Researcher: The target is an (S)-ureidoglycine aminohydrolase cupin domain-containing protein from Gammaproteobacteria.

Target sequence: MSRLNTVVQHPADAPEEGYINPAILLAGNPLLQKWAPDCIADDKIKVGVMGGEPGTNRSIKDGVFEFCYLIEGGIELTEDGCEPKLYHAGDTFYMEPGYKGQWRTIETYKKVYVCVYGLDNPQ

Starting minibinder: MDKEEVKKIVKEVFDENSERPGYEEYVLFSSKEFVSAVIRKTGNEELAKEALKEYKKLKKKIIELLKEV

The predicted pose of the binder on its target:
Amino acid sequence: MSRLNTVVQHPADAPEEGYINPAILLAGNPLLQKWAPDCIADDKIKVGVMGGEPGTNRSIKDGVFEFCYLIEGGIELTEDGCEPKLYHAGDTFYMEPGYKGQWRTIETYKKVYVCVYGLDNPQ
Amino acid sequence: MDKEEVKKIVKEVFDENSERPGYEEYVLFSSKEFVSAVIRKTGNEELAKEALKEYKKLKKKIIELLKEV
């Protein structure tokens, strides 16, 4: 069994659609698109592609690390108490366990993401 | 297949997905993720297959409701 996997940035199959939990929705009602991720190490690691239309939601990484490569679009991430940061297609960034902020989609985005779950938050 | 067992596992996996903070909470498990979760919890592929049928019905209703938010 190969341990090498390819992430296809522009999957040919149709994504599943979704919406953000109303409890964390701040603006808009963005349609989300999700391709089934690779689930690794007993679902402790997920690698996938998803996208979303303009809107804003609360973003909290409780015990979660998330690395992102932005394939398309534009987003603004604002950590609580910090100045916003803008990212566009081609940019990479990550959120550490314990991150609390906002995810604002300015232009319909698509991203590659890697999530690691079950981590401790810092004190 | 026991319908109550199917309902129970659908609810358990749905609740697990809904309680994950920071993982796009209402981008529900894909069919693949759902099946994987049932197999991981039960070791039972036939149960996963039957539970997926009920999960798809639930997911469709939830998505319809969320469009109206």
């Amino acid at each position: 069994m190969s341990r090498l996997n390819t992430v296809v940035q522009h999957p040919a199959d149709a994504p599943e659609e979704g919406y953000i939990n109303p409890a964390i929705l701040l603006a808009g009602n963005p349609l989300l698109q999700k391709w089934a991720p690779d689930c690794i190490a007993d679902d402790k690691i997920k690698v996938g592609v998803m996208g979303g239309e303009p809107g804003t939601n609360r973003s909290i990484k409780d015990g979660v690390f998330e690395f992102c490569y932005l394939i398309e679009g534009g987003i603004e991430l604002t950590e609580d108490g910090c100045e916003p940061k803008l990212y566009h297609a081609g940019d990479t960034f990550y959120m550490e366990p314990g991150y609390k902020g906002q995810w604002r989609t300015i232009e319909t985005y698509k991203k590659v993401y890697v999530c690691v779950y079950g981590l401790d938050n810092p004190q | 297949m026991d319908k109550e067992e199917v309902k129970k596992i659908v609810k358990e996996v749905f609740d697990e997905n809904s309680e994950r903070p920071g993982y796009e909470e209402y981008v529900l498990f894909s069919s693949k993720e759902f099946v994987s979760a049932v197999i991981r919890k039960t070791g039972n592929e036939e149960l996963a297959k039957e539970a997926l049928k009920e999960y798809k019905k639930l997911k469709k209703k939830i998505i319809e409701l969320l469009k109206e938010v």

All structures and binding effects here are predictions from scoring computer-generated interfaces, not measurements.

The first candidate combines Y23→S and K67→A. Binder Y23 rests against target Y117, while K67 touches target Y19 and makes a backbone hydrogen bond to target N29. What happens?

Modeller: Predicted affinity is about unchanged, so the starting design remains the parent. S23 only grazes target Y117, and A67 keeps the packing but loses the hydrogen bond. A new bond from binder R20 to target D43's backbone may compensate.

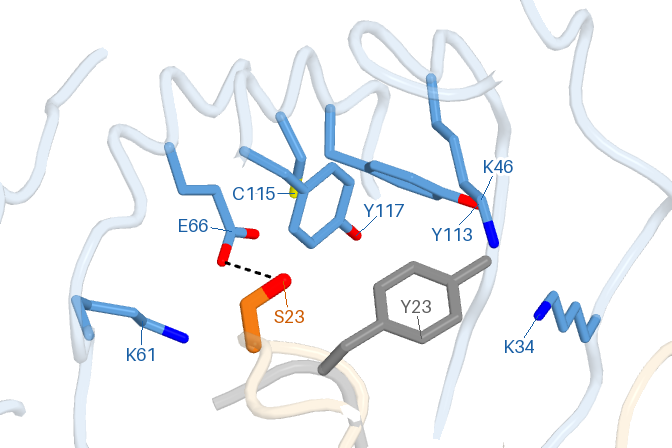
Y23→S near target K34, K46 and Y117, with the old side chain gray, the new orange and target residues blue. Here and below, any dashes link polar atoms that lie close in one sampled model; the text follows the consensus of the predictions, so the two can differ.

Researcher: What about R40→K with L66→I? R40 forms a salt bridge with target D43; L66 touches target Y19 and P22, with a backbone hydrogen bond to target N29.

Modeller: The pair scores below the parent and has no reliable pose. Charge and hydrophobicity are conserved, so shape may matter at either site.

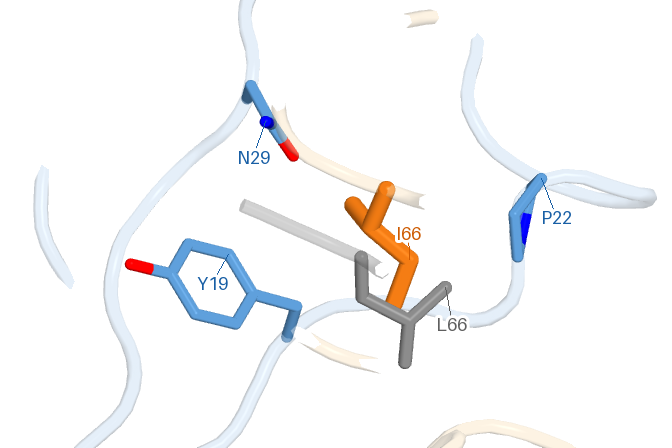
L66→I beside target Y19, P22 and N29.

Researcher: And R40→V with L66→E, at those same contacts?

Modeller: Predicted affinity decreases sharply. Placement is uncertain, but losing the salt bridge or putting charge against target Y19 could be responsible.

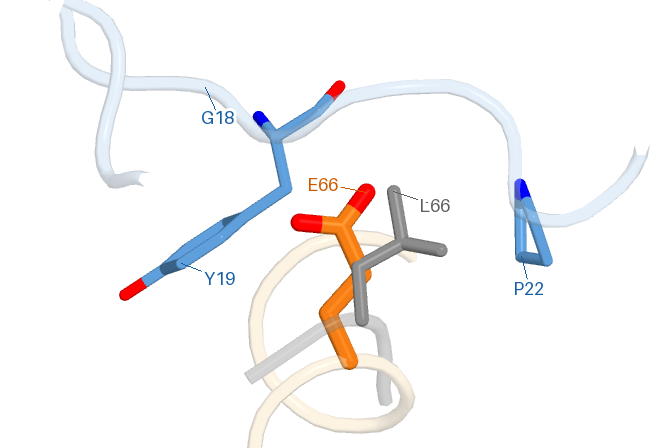
L66→E overlaid on the parent's pose, near target G18, Y19 and P22.

Researcher: What does L66→Q alone do beside target Y19 and P22?

Modeller: It is predicted to strengthen binding and becomes the parent. Glutamine keeps leucine's packing and backbone bond, so the contacts don't explain the gain.

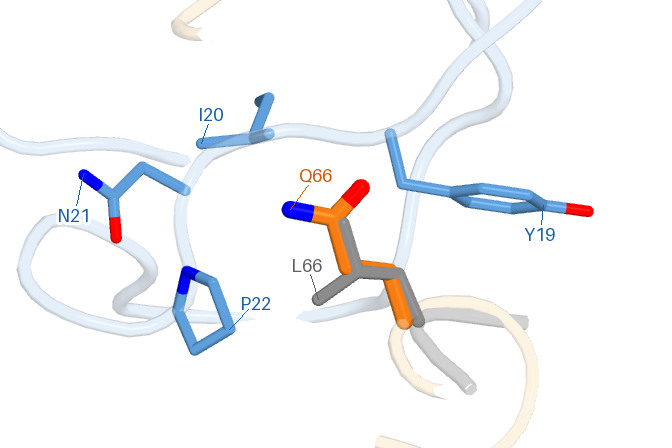
L66→Q beside target Y19, N21 and P22.

Researcher: Binder E24 hydrogen-bonds to target Y117. How does E24→K fare?

Modeller: It scores far below the parent, with no dependable pose. Lysine cannot accept a hydrogen bond as glutamate does, and its reversed charge may also be unsuitable.

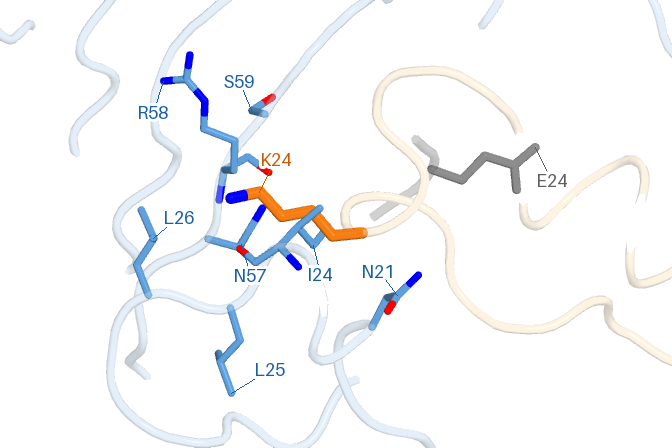
E24→K overlaid on the parent's pose, near target N21, I24 and R58.

Researcher: Suppose E24→L replaces that same glutamate, alongside F29→Y, where F29 grazes target K34 and K46?

Modeller: Together they are predicted to be very harmful. The new contacts are uncertain; losing the carboxylate again is a plausible cause, though F29→Y may contribute.

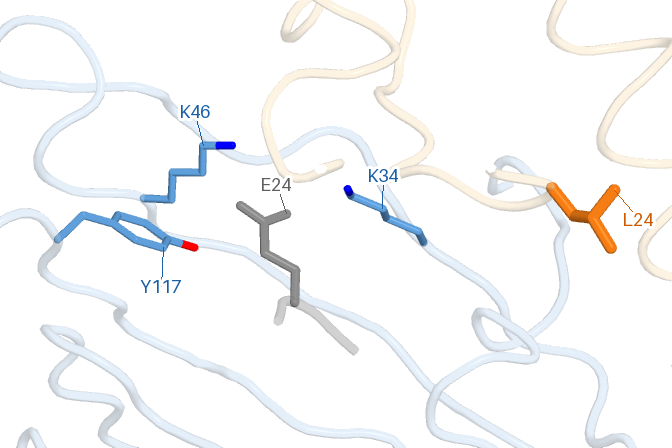
E24→L overlaid on the parent's pose, near target K34, K46 and Y117.

Researcher: Consider E25→K with K59→N. Binder E25 pairs with target K111 but lies near the like-charged target E66; binder K59 pairs with target E16.

Modeller: This candidate is far inferior by the score and cannot be placed confidently. Removing two salt bridges may outweigh any relief from repulsion.

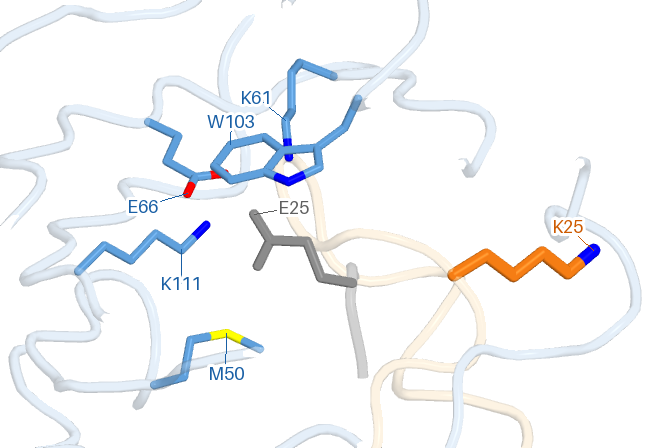
E25→K overlaid on the parent's pose, near target K61, E66 and K111.

Researcher: How about F29→W with S30→W? These loop residues brush target K34 and K46 and rest against target A36, respectively.

Modeller: They are predicted to weaken binding greatly. No clear pose emerges; two bulky indole rings may crowd this surface.

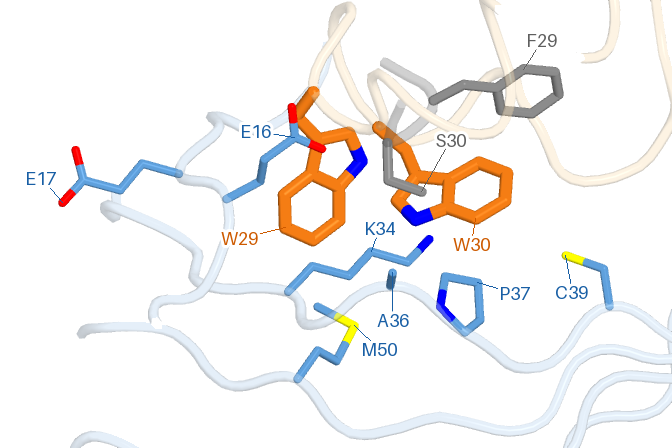
F29→W and S30→W near target E16, K34 and A36.

Researcher: Binder Q66 still lies against target Y19 and P22. What follows from Q66→N?

Modeller: A large decrease in predicted affinity, with no trustworthy pose. Asparagine keeps the amide but is one methylene shorter, so polarity alone seems unlikely to explain glutamine's advantage.

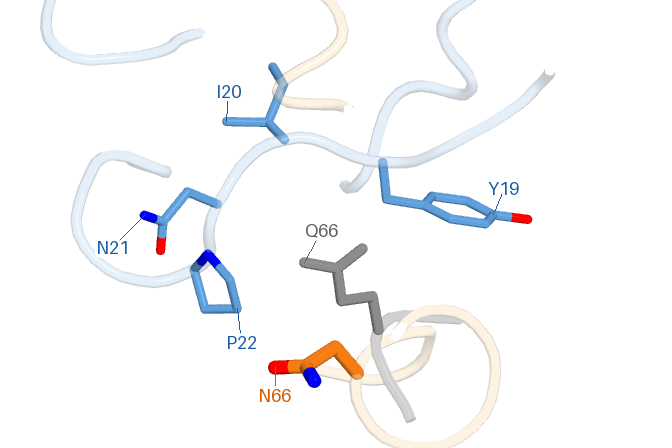
Q66→N overlaid on the parent's pose, near target Y19 and P22.

Researcher: And Y26→F with E33→A? Y26 hydrogen-bonds to target E17's backbone and touches target G18, L32 and K34. E33 bridges target K34 and K46.

Modeller: The candidate scores far below the parent, and its placement is unresolved. Losing the hydroxyl, the salt bridges or both could explain that.

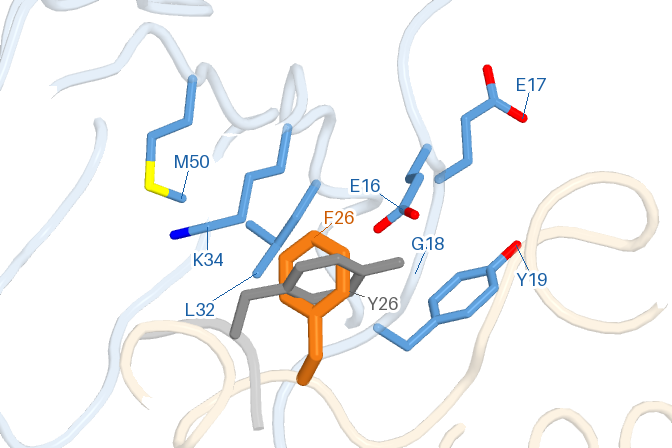
Y26→F among target E17, G18, L32 and K34.

Researcher: What of Y23→G with E25→G? In this parent, Y23 only skims target I60 and K61, while E25 sits by target E66 and K111.

Modeller: Predicted affinity increases, and both edits carry forward. The pose shifts: G23 grazes target I20, L32 and M50, and G25 has no consistent partner. Binder P21 now touches target K61, and binder E24 gains packing and a backbone bond with target K34. Glycine's flexibility may let the loop settle differently.

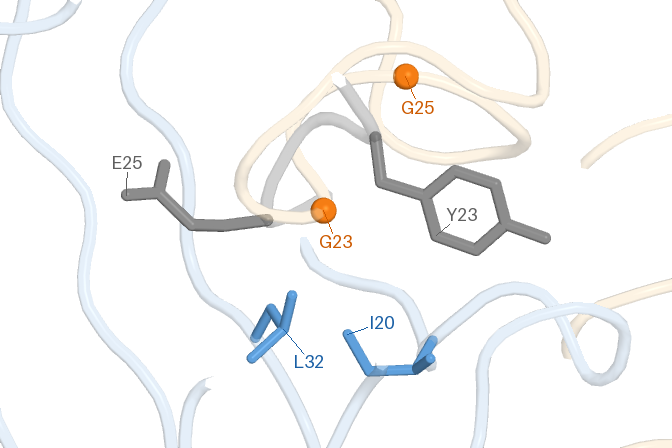
Y23→G and E25→G near target I20 and L32, with the old binder overlaid on the new pose.

Researcher: Take S30→T with V69→L. S30 touches target A36, and the terminal V69 scarcely reaches target N29.

Modeller: The pair is predicted to be helpful and becomes the parent. T30 contacts target E16, K34 and A36, while L69 meets target P22. Binder G22 gains a backbone bond with target I60, binder E24 trades target K34 for K46 and Y117, and binder P21 leaves target K61. Either slightly larger side chain may improve the fit.

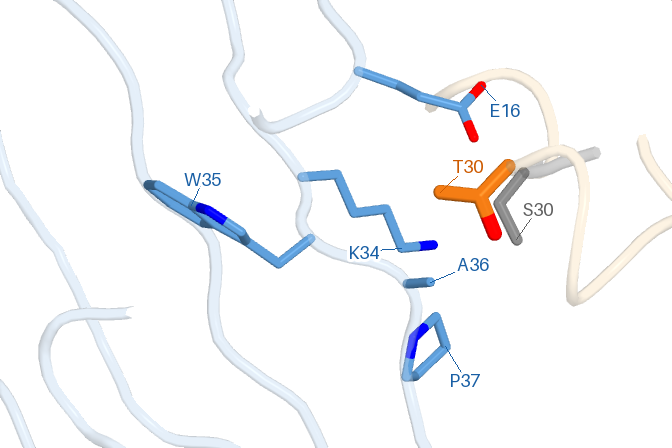
S30→T beside target E16, K34 and A36.

Researcher: How does K32→I do? K32 lies against target A36 and P37, hydrogen-bonds to the latter's backbone and pairs with target D38.

Modeller: It is predicted to weaken binding severely. Isoleucine retains only target A36, the pose shifts, and binder E24 and G25 lose contacts. Lysine's charged tip probably helps position the binder.

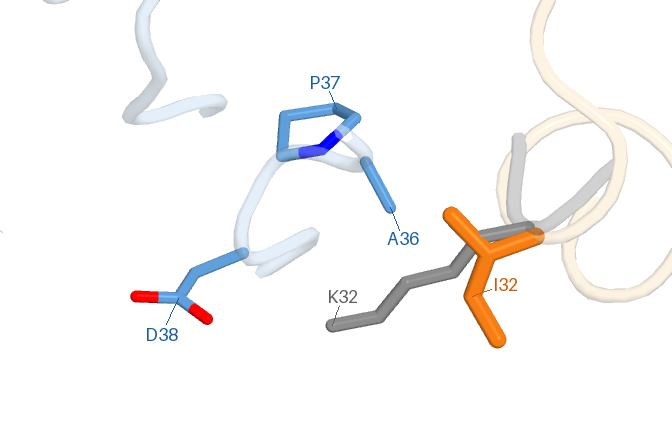
K32→I beside target A36, P37 and D38.

Researcher: And E33→R with K59→L? E33 forms salt bridges with target K34 and K46, and K59 with target E16.

Modeller: By the score, this is far inferior to the parent. No pose is reliable, but arginine would presumably repel those lysines, and leucine cannot form a salt bridge.

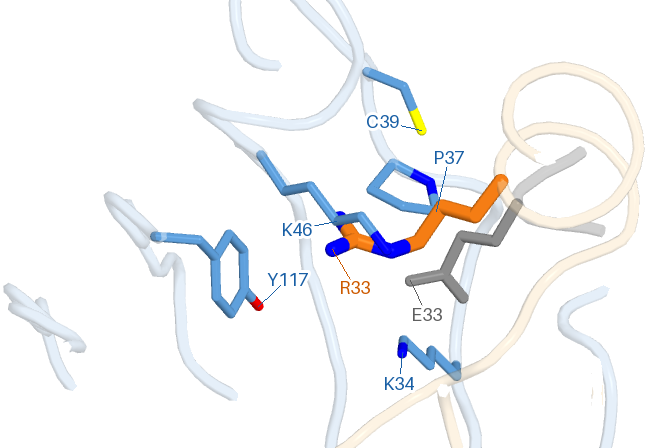
E33→R overlaid on the parent's pose, near target K34, P37 and K46.

Researcher: What about G25→S with K59→H? G25 now makes a backbone hydrogen bond to target N21, and K59 still pairs with target E16.

Modeller: Predicted affinity decreases steeply. S25 merely brushes target Y19 and N21, and H59 exchanges the salt bridge for a bond to target E17's backbone. Binder Y26 also loses its backbone bond to target N21. New contacts from binder L28 and S31 apparently cannot compensate.

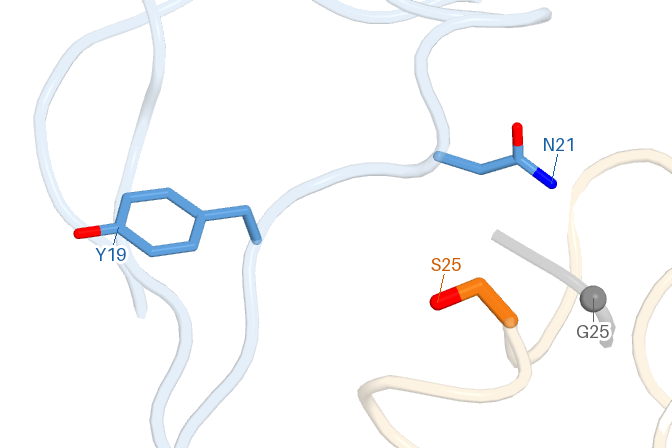
G25→S beside target Y19 and N21.

Researcher: Binder Y26 nestles against target I24, L32 and M50, besides bonding to target N21. What does Y26→N do?

Modeller: It is predicted to be very harmful. N26 holds no steady contact, and neighbouring G25 loses its bond to target N21. The ring likely anchors the loop on a hydrophobic patch that a small amide cannot cover.

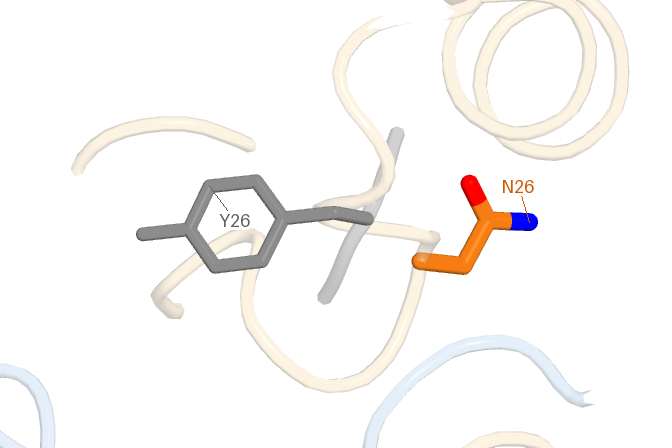
Y26→N, with the old binder overlaid on the new pose.

Researcher: Which design is best overall?

Modeller: The one carrying Y23→G, E25→G, S30→T, L66→Q and V69→L, which scores far above the start and has a confidently predicted interface.

Final sequence: MDKEEVKKIVKEVFDENSERPGGEGYVLFTSKEFVSAVIRKTGNEELAKEALKEYKKLKKKIIELQKEL

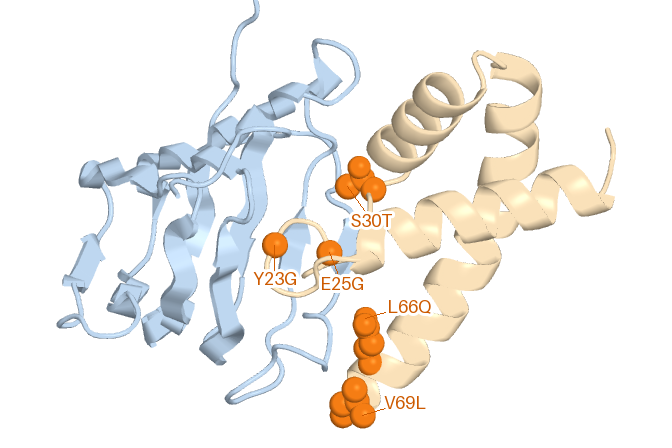
The final complex, with the target pale blue, the binder pale orange and side chains that differ from the start as orange spheres.

Researcher: What does this target want from a binder?

Modeller: In the binder's loop, the predictions favor tyrosine at 26 against target I24, L32 and M50, and glutamate at 24 by target K46 and Y117. They also favor glycines at 23 and 25, and threonine at 30 with leucine at 69, although each gain belongs to a pair.

Along the helices, they favor complementary charges: binder K32 with target D38, E33 with target K34 and K46, R40 with target D43, and K59 with target E16. Of these, only K32 is edited alone. Binder I63, Q66 and K67 cover target Y19, with glutamine preferred at 66.

The predictions argue against reversing or removing those paired charges, shrinking binder Y26 or Q66 to asparagine, and placing tryptophans at both 29 and 30.